# Nanobody design against Synechocystis ferredoxin-thioredoxin reductase

The target was the catalytic chain of ferredoxin-thioredoxin reductase from Synechocystis sp.

Target sequence: MTSSDTQNNKTLAAMKNFAEQYAKRTDTYFCSDLSVTAVVIEGLARHKEELGSPLCPCRHYEDKEAEVKNTFWNCPCVPMRERKECHCMLFLTPDNDFAGDAQDIPMETLEEVKASMA

Starting nanobody, numbered sequentially: QVQLQESGGGLVQAGGSLRLSCTTSGFTFELYSMSWFRQAPGEEREFVGAIGSRDGSTDYADSVKGRFTISRDNAKNTFYLQMNSLKTEDTAVYYCAAGVGSDLRGGRGILRVYWGQGTQVTVSS

Structure prediction before any mutation:
Amino acid sequence: MTSSDTQNNKTLAAMKNFAEQYAKRTDTYFCSDLSVTAVVIEGLARHKEELGSPLCPCRHYEDKEAEVKNTFWNCPCVPMRERKECHCMLFLTPDNDFAGDAQDIPMETLEEVKASMA
Amino acid sequence: QVQLQESGGGLVQAGGSLRLSCTTSGFTFELYSMSWFRQAPGEEREFVGAIGSRDGSTDYADSVKGRFTISRDNAKNTFYLQMNSLKTEDTAVYYCAAGVGSDLRGGRGILRVYWGQGTQVTVSS
């Protein structure tokens, strides 16, 4: 593993741990399709690396740096904190049709998704 | 397990029409926004258009607006691209993709989870 790959995996692991802890704290669940969960966590890690904050990866921004400073869409975004409303389908309430039963995701699954995207 | 299979590609004369299909299996189709991309030899993959998972809203690249129409049939787990008034510059491999996100604009607000294998469209003059 190169030095760059090692740093990227640390950020990916940090975003995984954040997502798992936050789901447990808020009584929300990952999507029944964990591929969605993996792609979103990878997207958060990418934004954390590129922008310094985990800006929501499921929205288009004209100016990502301005959005990071505004904080509204930094995960967990304002809609999620206030209404448990996650537009990425990362954190789902149990009554959501797409909610699975998991609050954990294997690191190996995230690594596989990241590799398939390179 | 998860499959996205494009079909309907082929050779067609300029001014003609084709309808591409993307048949899906192994995932909950209505969860996803669906996109078409295309790639000509030596070029980067280009957004063609997308249709939203909830409201059926659509967005198209400027180069295809008015000529291409996207639709979906949730009962058949199938996603379509109707291509009319074809031009030689439409020649490419066309890919379908499934993703999440509510902002369809240029496909940039959709985070893609699954991709198809592609189908060749060749438009002759």
């Amino acid at each position: 593993m190169t030095s760059s790959d090692t740093q990227n995996n640390k950020t990916l692991a940090a975003m995984k741990n954040f997502a798992e802890q936050y789901a447990k704290r808020t009584d929300t669940y990952f999507c029944s399709d964990l591929s969605v969960t993996a792609v979103v966590i990878e997207g958060l890690a990418r934004h954390k690396e590129e922008l310094g904050s985990p800006l929501c990866p499921c929205r288009h921004y004209e100016d990502k740096e301005a959005e990071v400073k505004n904080t509204f869409w930094n995960c967990p975004c304002v809609p999620m904190r206030e209404r448990k409303e996650c537009h990425c389908m990362l954190f789902l309430t149990p009554d959501n049709d797409f909610a699975g039963d998991a609050q954990d995701i294997p690191m190996e699954t995230l690594e596989e998704v990241k590799a398939s995207m390179a | 397990q998860v499959q996205l299979q494009e079909s309907g590609g082929g050779l067609v004369q300029a001014g003609g029409s084709l309808r591409l299909s993307c048949t899906t299996s192994g995932f909950t189709f209505e969860l996803y926004s669906m996109s078409w991309f295309r790639q000509a030899p030596g070029e980067e993959r280009e957004f063609v258009g997308a249709i939203g998972s909830r409201d059926g809203s659509t967005d198209y690249a400027d180069s295809v607006k008015g000529r291409f129409t996207i639709s979906r049939d949730n009962a058949k787990n199938t996603f379509y691209l109707q291509m009319n008034s074809l031009k030689t510059e439409d020649t490419a491999v066309y890919y379908c993709a499934a993703g999440v996100g509510s902002d369809l604009r240029g496909g940039r607000g959709i985070l893609r989870v699954y991709w198809g294998q592609g189908t060749q469209v060749t438009v002759s003059s």

All structures and binding effects were predicted from computer models of the interface, not measured.

1. The first swap, S53A, changed a CDR2 serine that had no consistent target contact. Predicted affinity rose slightly, and this design became the reference, the base for further swaps. Ala53 made no lasting contact either, so the contacts did not explain the gain.

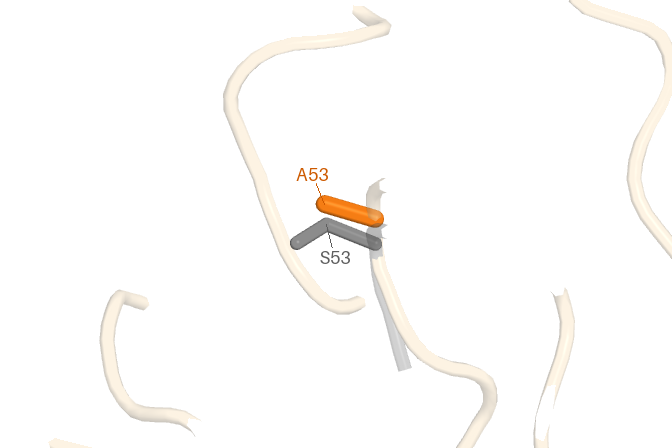
Close-up of S53A, with the old side chain gray and the new one orange; target residues, otherwise blue, are too distant to appear. Each close-up shows one of several predicted models, with close polar atoms joined by dashes; the text follows the consensus of the predictions, so the two can differ.

2. R54K/S102D/L111A/V113I changed CDR2 and CDR3. Arg54 had touched target Phe98, and Ser102 had grazed target Cys58 and His87. Leu111 had rested on target Val39, Val40, Pro57 and Cys58, and Val113 on target Ser35, Val36 and Val39. The set was predicted to diminish binding and was dropped. The nanobody shifted: Asp102 hydrogen-bonded to target His87, but Ala111 touched only target Arg46 and Ile113 lost steady contact. Reduced hydrophobic packing was a plausible cause, though no swap was isolated.

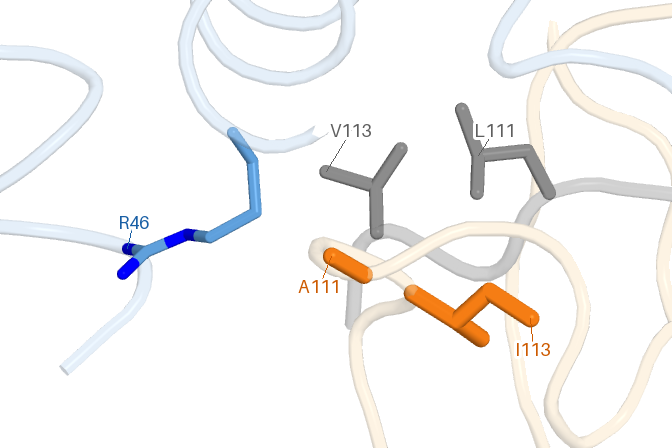
L111A and V113I with target Arg46, the old binder overlaid on the new pose.

3. G101F put a ring on a CDR3 glycine that had brushed target Cys58 and His87. The predicted loss was large, and the reference stood. The nanobody could no longer be placed reliably, suggesting too little room here for phenylalanine.

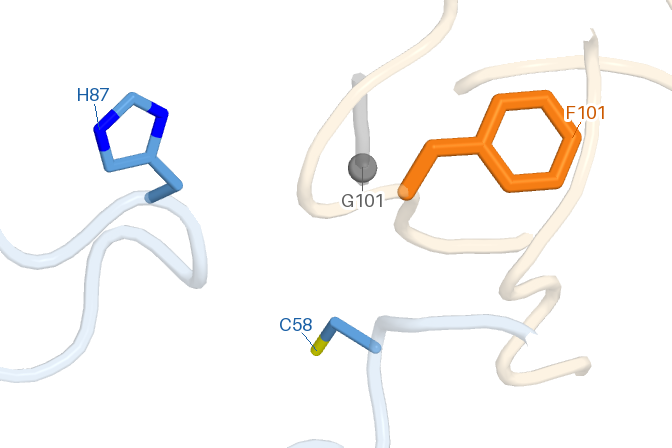
G101F with target Cys58 and His87.

4. L31M replaced a CDR1 leucine lying against target Cys31, Met89 and Phe98. Predicted affinity hardly moved, so leucine stayed. The methionine touched target Asp33 and Phe98, while binder Thr28 took over hydrogen bonding to Asp33 from binder Tyr32. Gains and losses appeared to cancel.

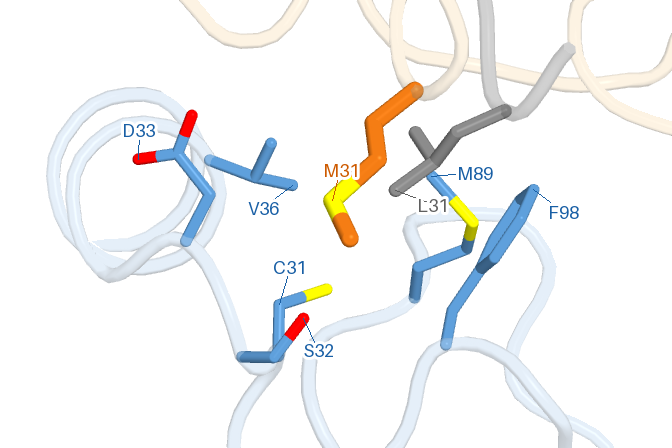
L31M with target Cys31, Asp33, Met89 and Phe98.

5. L31F replaced the same leucine, beside target Cys31, Met89 and Phe98. This swap was expected to help slightly and was kept. Phenylalanine reached target Asp33 and Phe98 with a similar hydrogen-bond rearrangement, and binder Tyr32 now bonded to target Ser35. Unlike methionine, the ring retained contact with target Cys31, perhaps fitting this patch more closely.

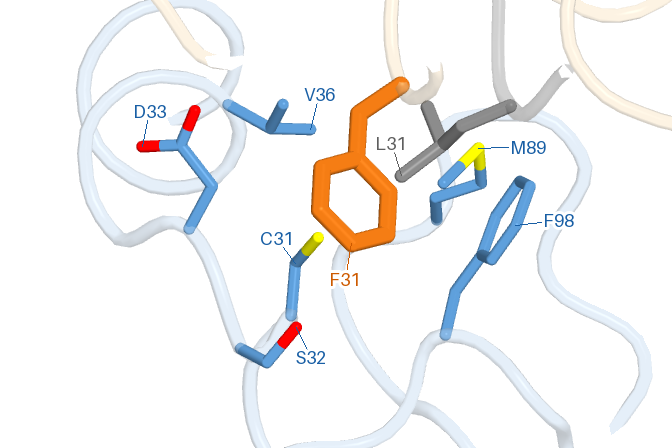
L31F with target Cys31, Asp33, Met89 and Phe98.

6. This step combined E30R/G52S/S102G/R105D across all three CDRs. Glu30 had skimmed target Phe98, Gly52 had no regular partner, Ser102 had grazed target His87, and Arg105 had sat near the similarly charged target Arg59. Predicted affinity rose sharply, making this the reference. Gly102 formed a backbone-to-backbone hydrogen bond with target His87, and Asp105 lightly touched target His60. Arg30 remained marginal and Ser52 unengaged. A closer backbone approach and less repulsion may have helped, but the credit could not be divided.

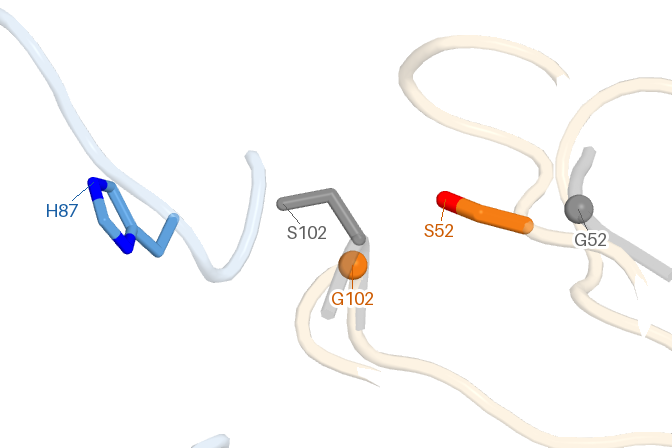
S102G and G52S with target His87.

7. T28I replaced a CDR1 threonine that hydrogen-bonded to target Asp33 through both backbone and side chain. A predicted loss was probable, and the swap was set aside. Ile28 only grazed Asp33, which bonded to binder Tyr32 instead. Losing a hydroxyl suited to the carboxylate was the likely cost.

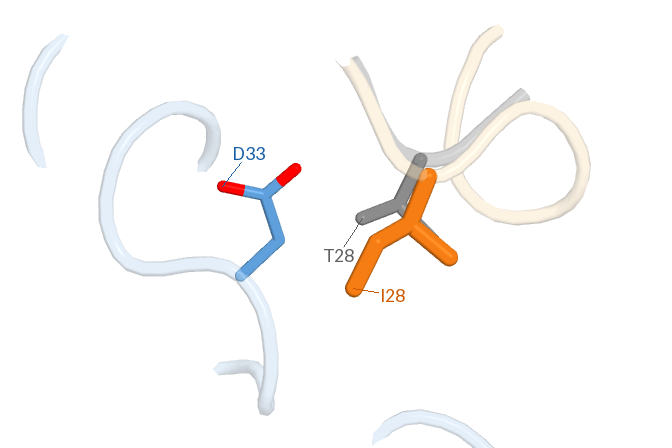
T28I with target Asp33.

8. M34G/R54L/D105S/I110L spanned the three CDRs. Arg54 had rested on target Met89 and Asp105 had brushed target His60, while Met34 and Ile110 had no persistent contacts. Predicted affinity probably fell, so the reference was retained. Leu54 touched target His87 and Met89, but binder Thr28 lost its backbone bond to target Asp33, and binder Tyr32 left target Ser35 and Val36. A disturbed CDR1 may have mattered, though no single swap could be blamed.

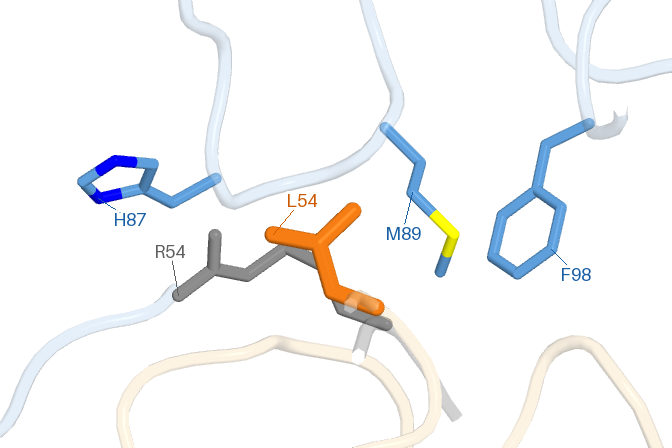
R54L with target His87, Met89 and Phe98.

9. G109K changed a CDR3 glycine that skimmed target Cys58, Arg59 and His60. It was predicted to destabilize the complex greatly and was discarded. Lys109 hydrogen-bonded to the backbones of target Arg59 and His60, but brought positive charge beside Arg59, which lost its salt bridge to binder Asp103. Repulsion, or the loss of glycine's compactness and flexibility, may have outweighed the new bonds.

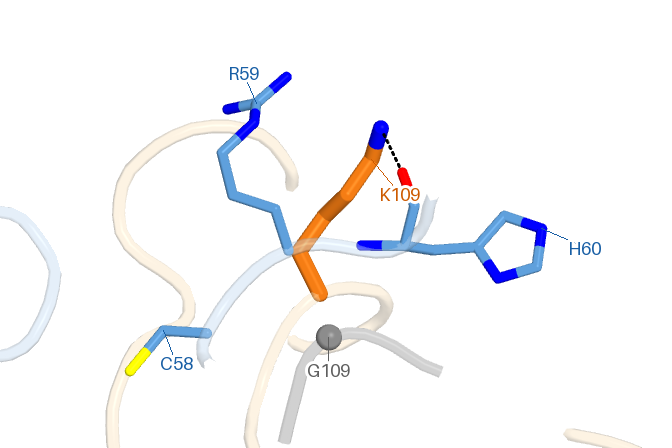
G109K with target Cys58, Arg59 and His60.

10. D105R restored the original CDR3 arginine where aspartate had lightly touched target His60. Predicted binding was essentially unchanged, and Asp105 stayed. Arg105 again lay near target Arg59, while binder Arg54 gained a possibly compensating salt bridge with target Glu85. This reversal suggested that R105D alone did not account for step 6.

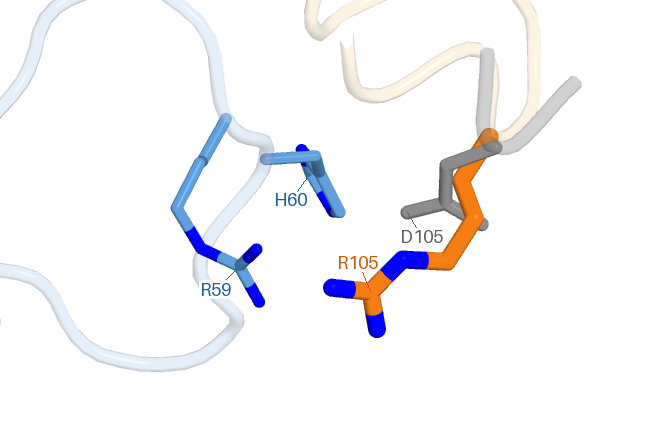
D105R with target Arg59 and His60.

11. R30I/Y32Q/R54Q/G109Y altered every CDR. Arg30 had grazed target Asp97 and Phe98, and Tyr32 had bonded to target Ser35 and leaned on Val36. Arg54 had touched target Met89, and Gly109 had skimmed target Cys58 to His60. Predicted affinity fell steeply, leaving the reference in place. No dependable binding geometry emerged, so contacts offered no explanation, although replacing Gly109 echoed step 9.

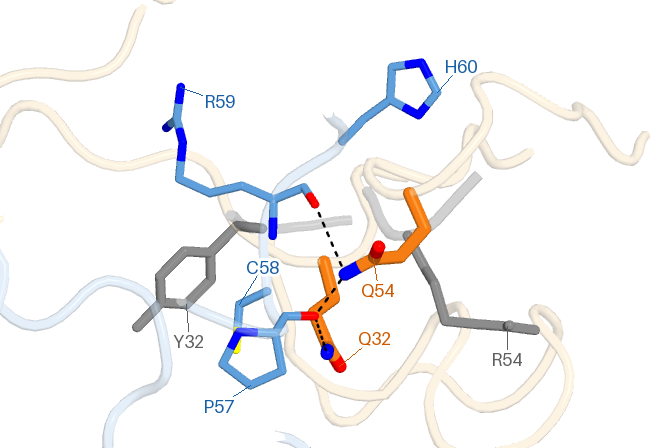
R54Q and Y32Q with target Pro57, Cys58, Arg59 and His60, the old binder overlaid on the new pose.

12. V100L lengthened a CDR3 side chain seated on the target's helical Val36 and Val39. The swap was expected neither to help nor to hurt and was not kept. Leu100 touched the same valines, suggesting that either aliphatic residue suited this nonpolar surface.

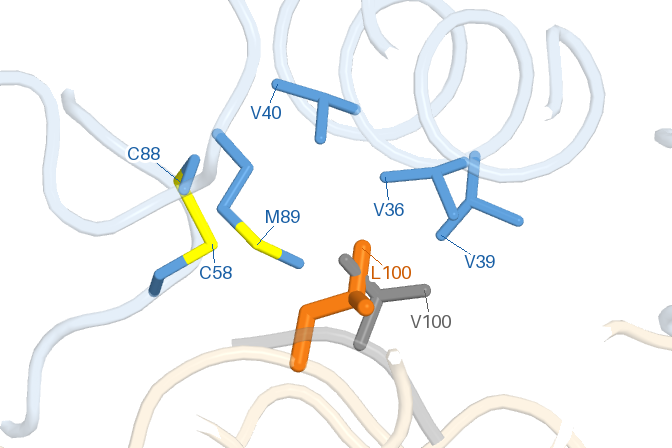
V100L with target Val36, Val39 and neighboring residues.

13. F31G/G101V/G102Q/D105Q changed CDR1 and CDR3. Phe31 had covered target Cys31, Asp33 and Phe98, and Gly101 had brushed target Cys58 and His87. Gly102 had bonded to the target's His87 backbone, and Asp105 had grazed target His60. The set brought a large predicted loss and was dropped. Its placement was too uncertain to assign contacts. Removing the ring and crowding the glycine positions were both possible causes.

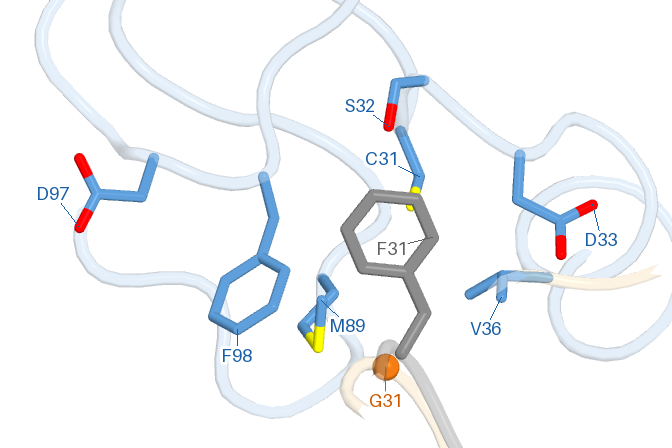
F31G with target Cys31, Asp33, Phe98 and neighboring residues.

14. D103S removed a CDR3 aspartate that formed a salt bridge with target Arg59 and a hydrogen bond with target His87. Predicted affinity held level, and the reference stood. Ser103 had no stable partner, but binder Asp105 took up the salt bridge and binder Leu104 reached His87, apparently compensating.

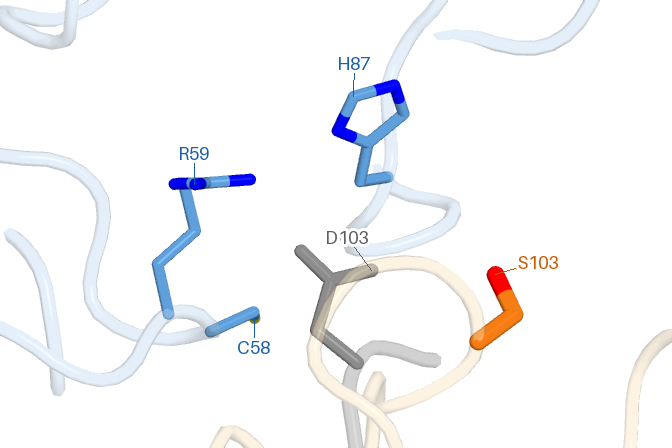
D103S with target Cys58, Arg59 and His87.

15. R54H replaced the CDR2 arginine resting on target Met89. It was predicted to boost binding and was carried forward. His54 kept that contact, while binder Val100 reached target Cys88 and binder Leu104 met target Arg59 and Trp73. Binder Asp103 lost its salt bridge. The benefit may have been indirect, with the compact ring letting CDR3 settle more closely.

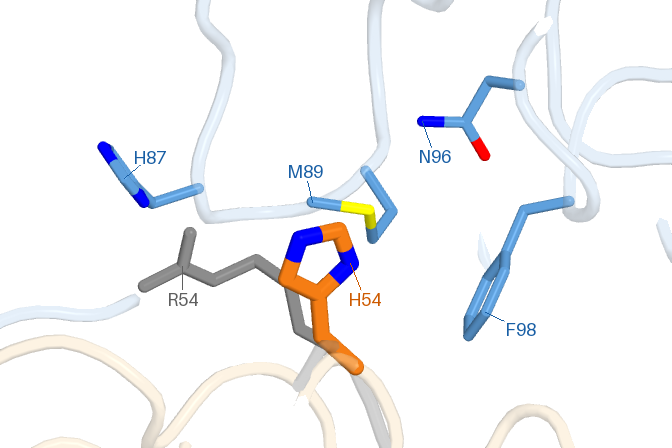
R54H with target His87, Met89, Asn96 and Phe98.

16. A53W enlarged the CDR2 alanine, which by now touched target Phe98. The swap was expected to hurt severely and was rejected. Trp53 reached target Met89 and Phe98, but binder His54 lost Met89, and binder Leu104 and Asp105 lost their packing against target Arg59. The bulky indole probably displaced its neighbor and unsettled CDR3.

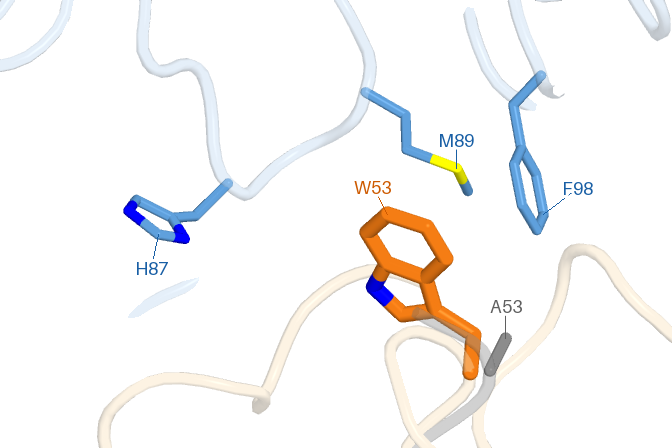
A53W with target His87, Met89 and Phe98.

The best design came from step 15 and carried E30R/L31F/G52S/S53A/R54H/S102G/R105D. It showed a large predicted gain over the start, with a confidently modelled interface.

Final sequence: QVQLQESGGGLVQAGGSLRLSCTTSGFTFRFYSMSWFRQAPGEEREFVGAISAHDGSTDYADSVKGRFTISRDNAKNTFYLQMNSLKTEDTAVYYCAAGVGGDLDGGRGILRVYWGQGTQVTVSS

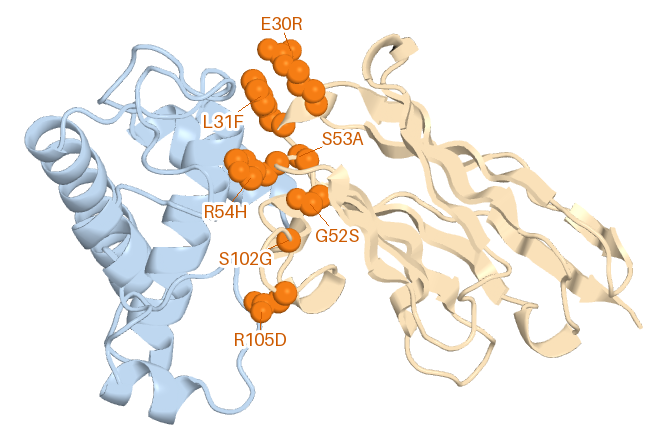
The final complex, with the target pale blue, the binder pale orange and side chains that differ from the start as orange spheres.

In the binder's CDR1, the predictions favored an aromatic residue at 31 against target Cys31, Asp33 and Phe98, and probably a hydroxyl at 28 for target Asp33. Binder Tyr32 added a hydrogen bond to target Ser35. In CDR2, they favored a small alanine at 53 beside target Phe98 and histidine at 54 on target Met89.

The favored CDR3 placed aliphatic Val100, Leu111 and Val113 around target Val39, and Leu104 against target Arg59, Trp73 and His87. It had glycine at 101, 102 and 109, although 102 was never tested alone. Binder Asp105 and Arg108 formed salt bridges with target Arg59 and Glu62, respectively, but the acids at binder positions 103 and 105 had each been replaceable. The predictions argued most strongly against bulky rings at 53 or 101 and lysine at 109, and more tentatively against trimming Leu111.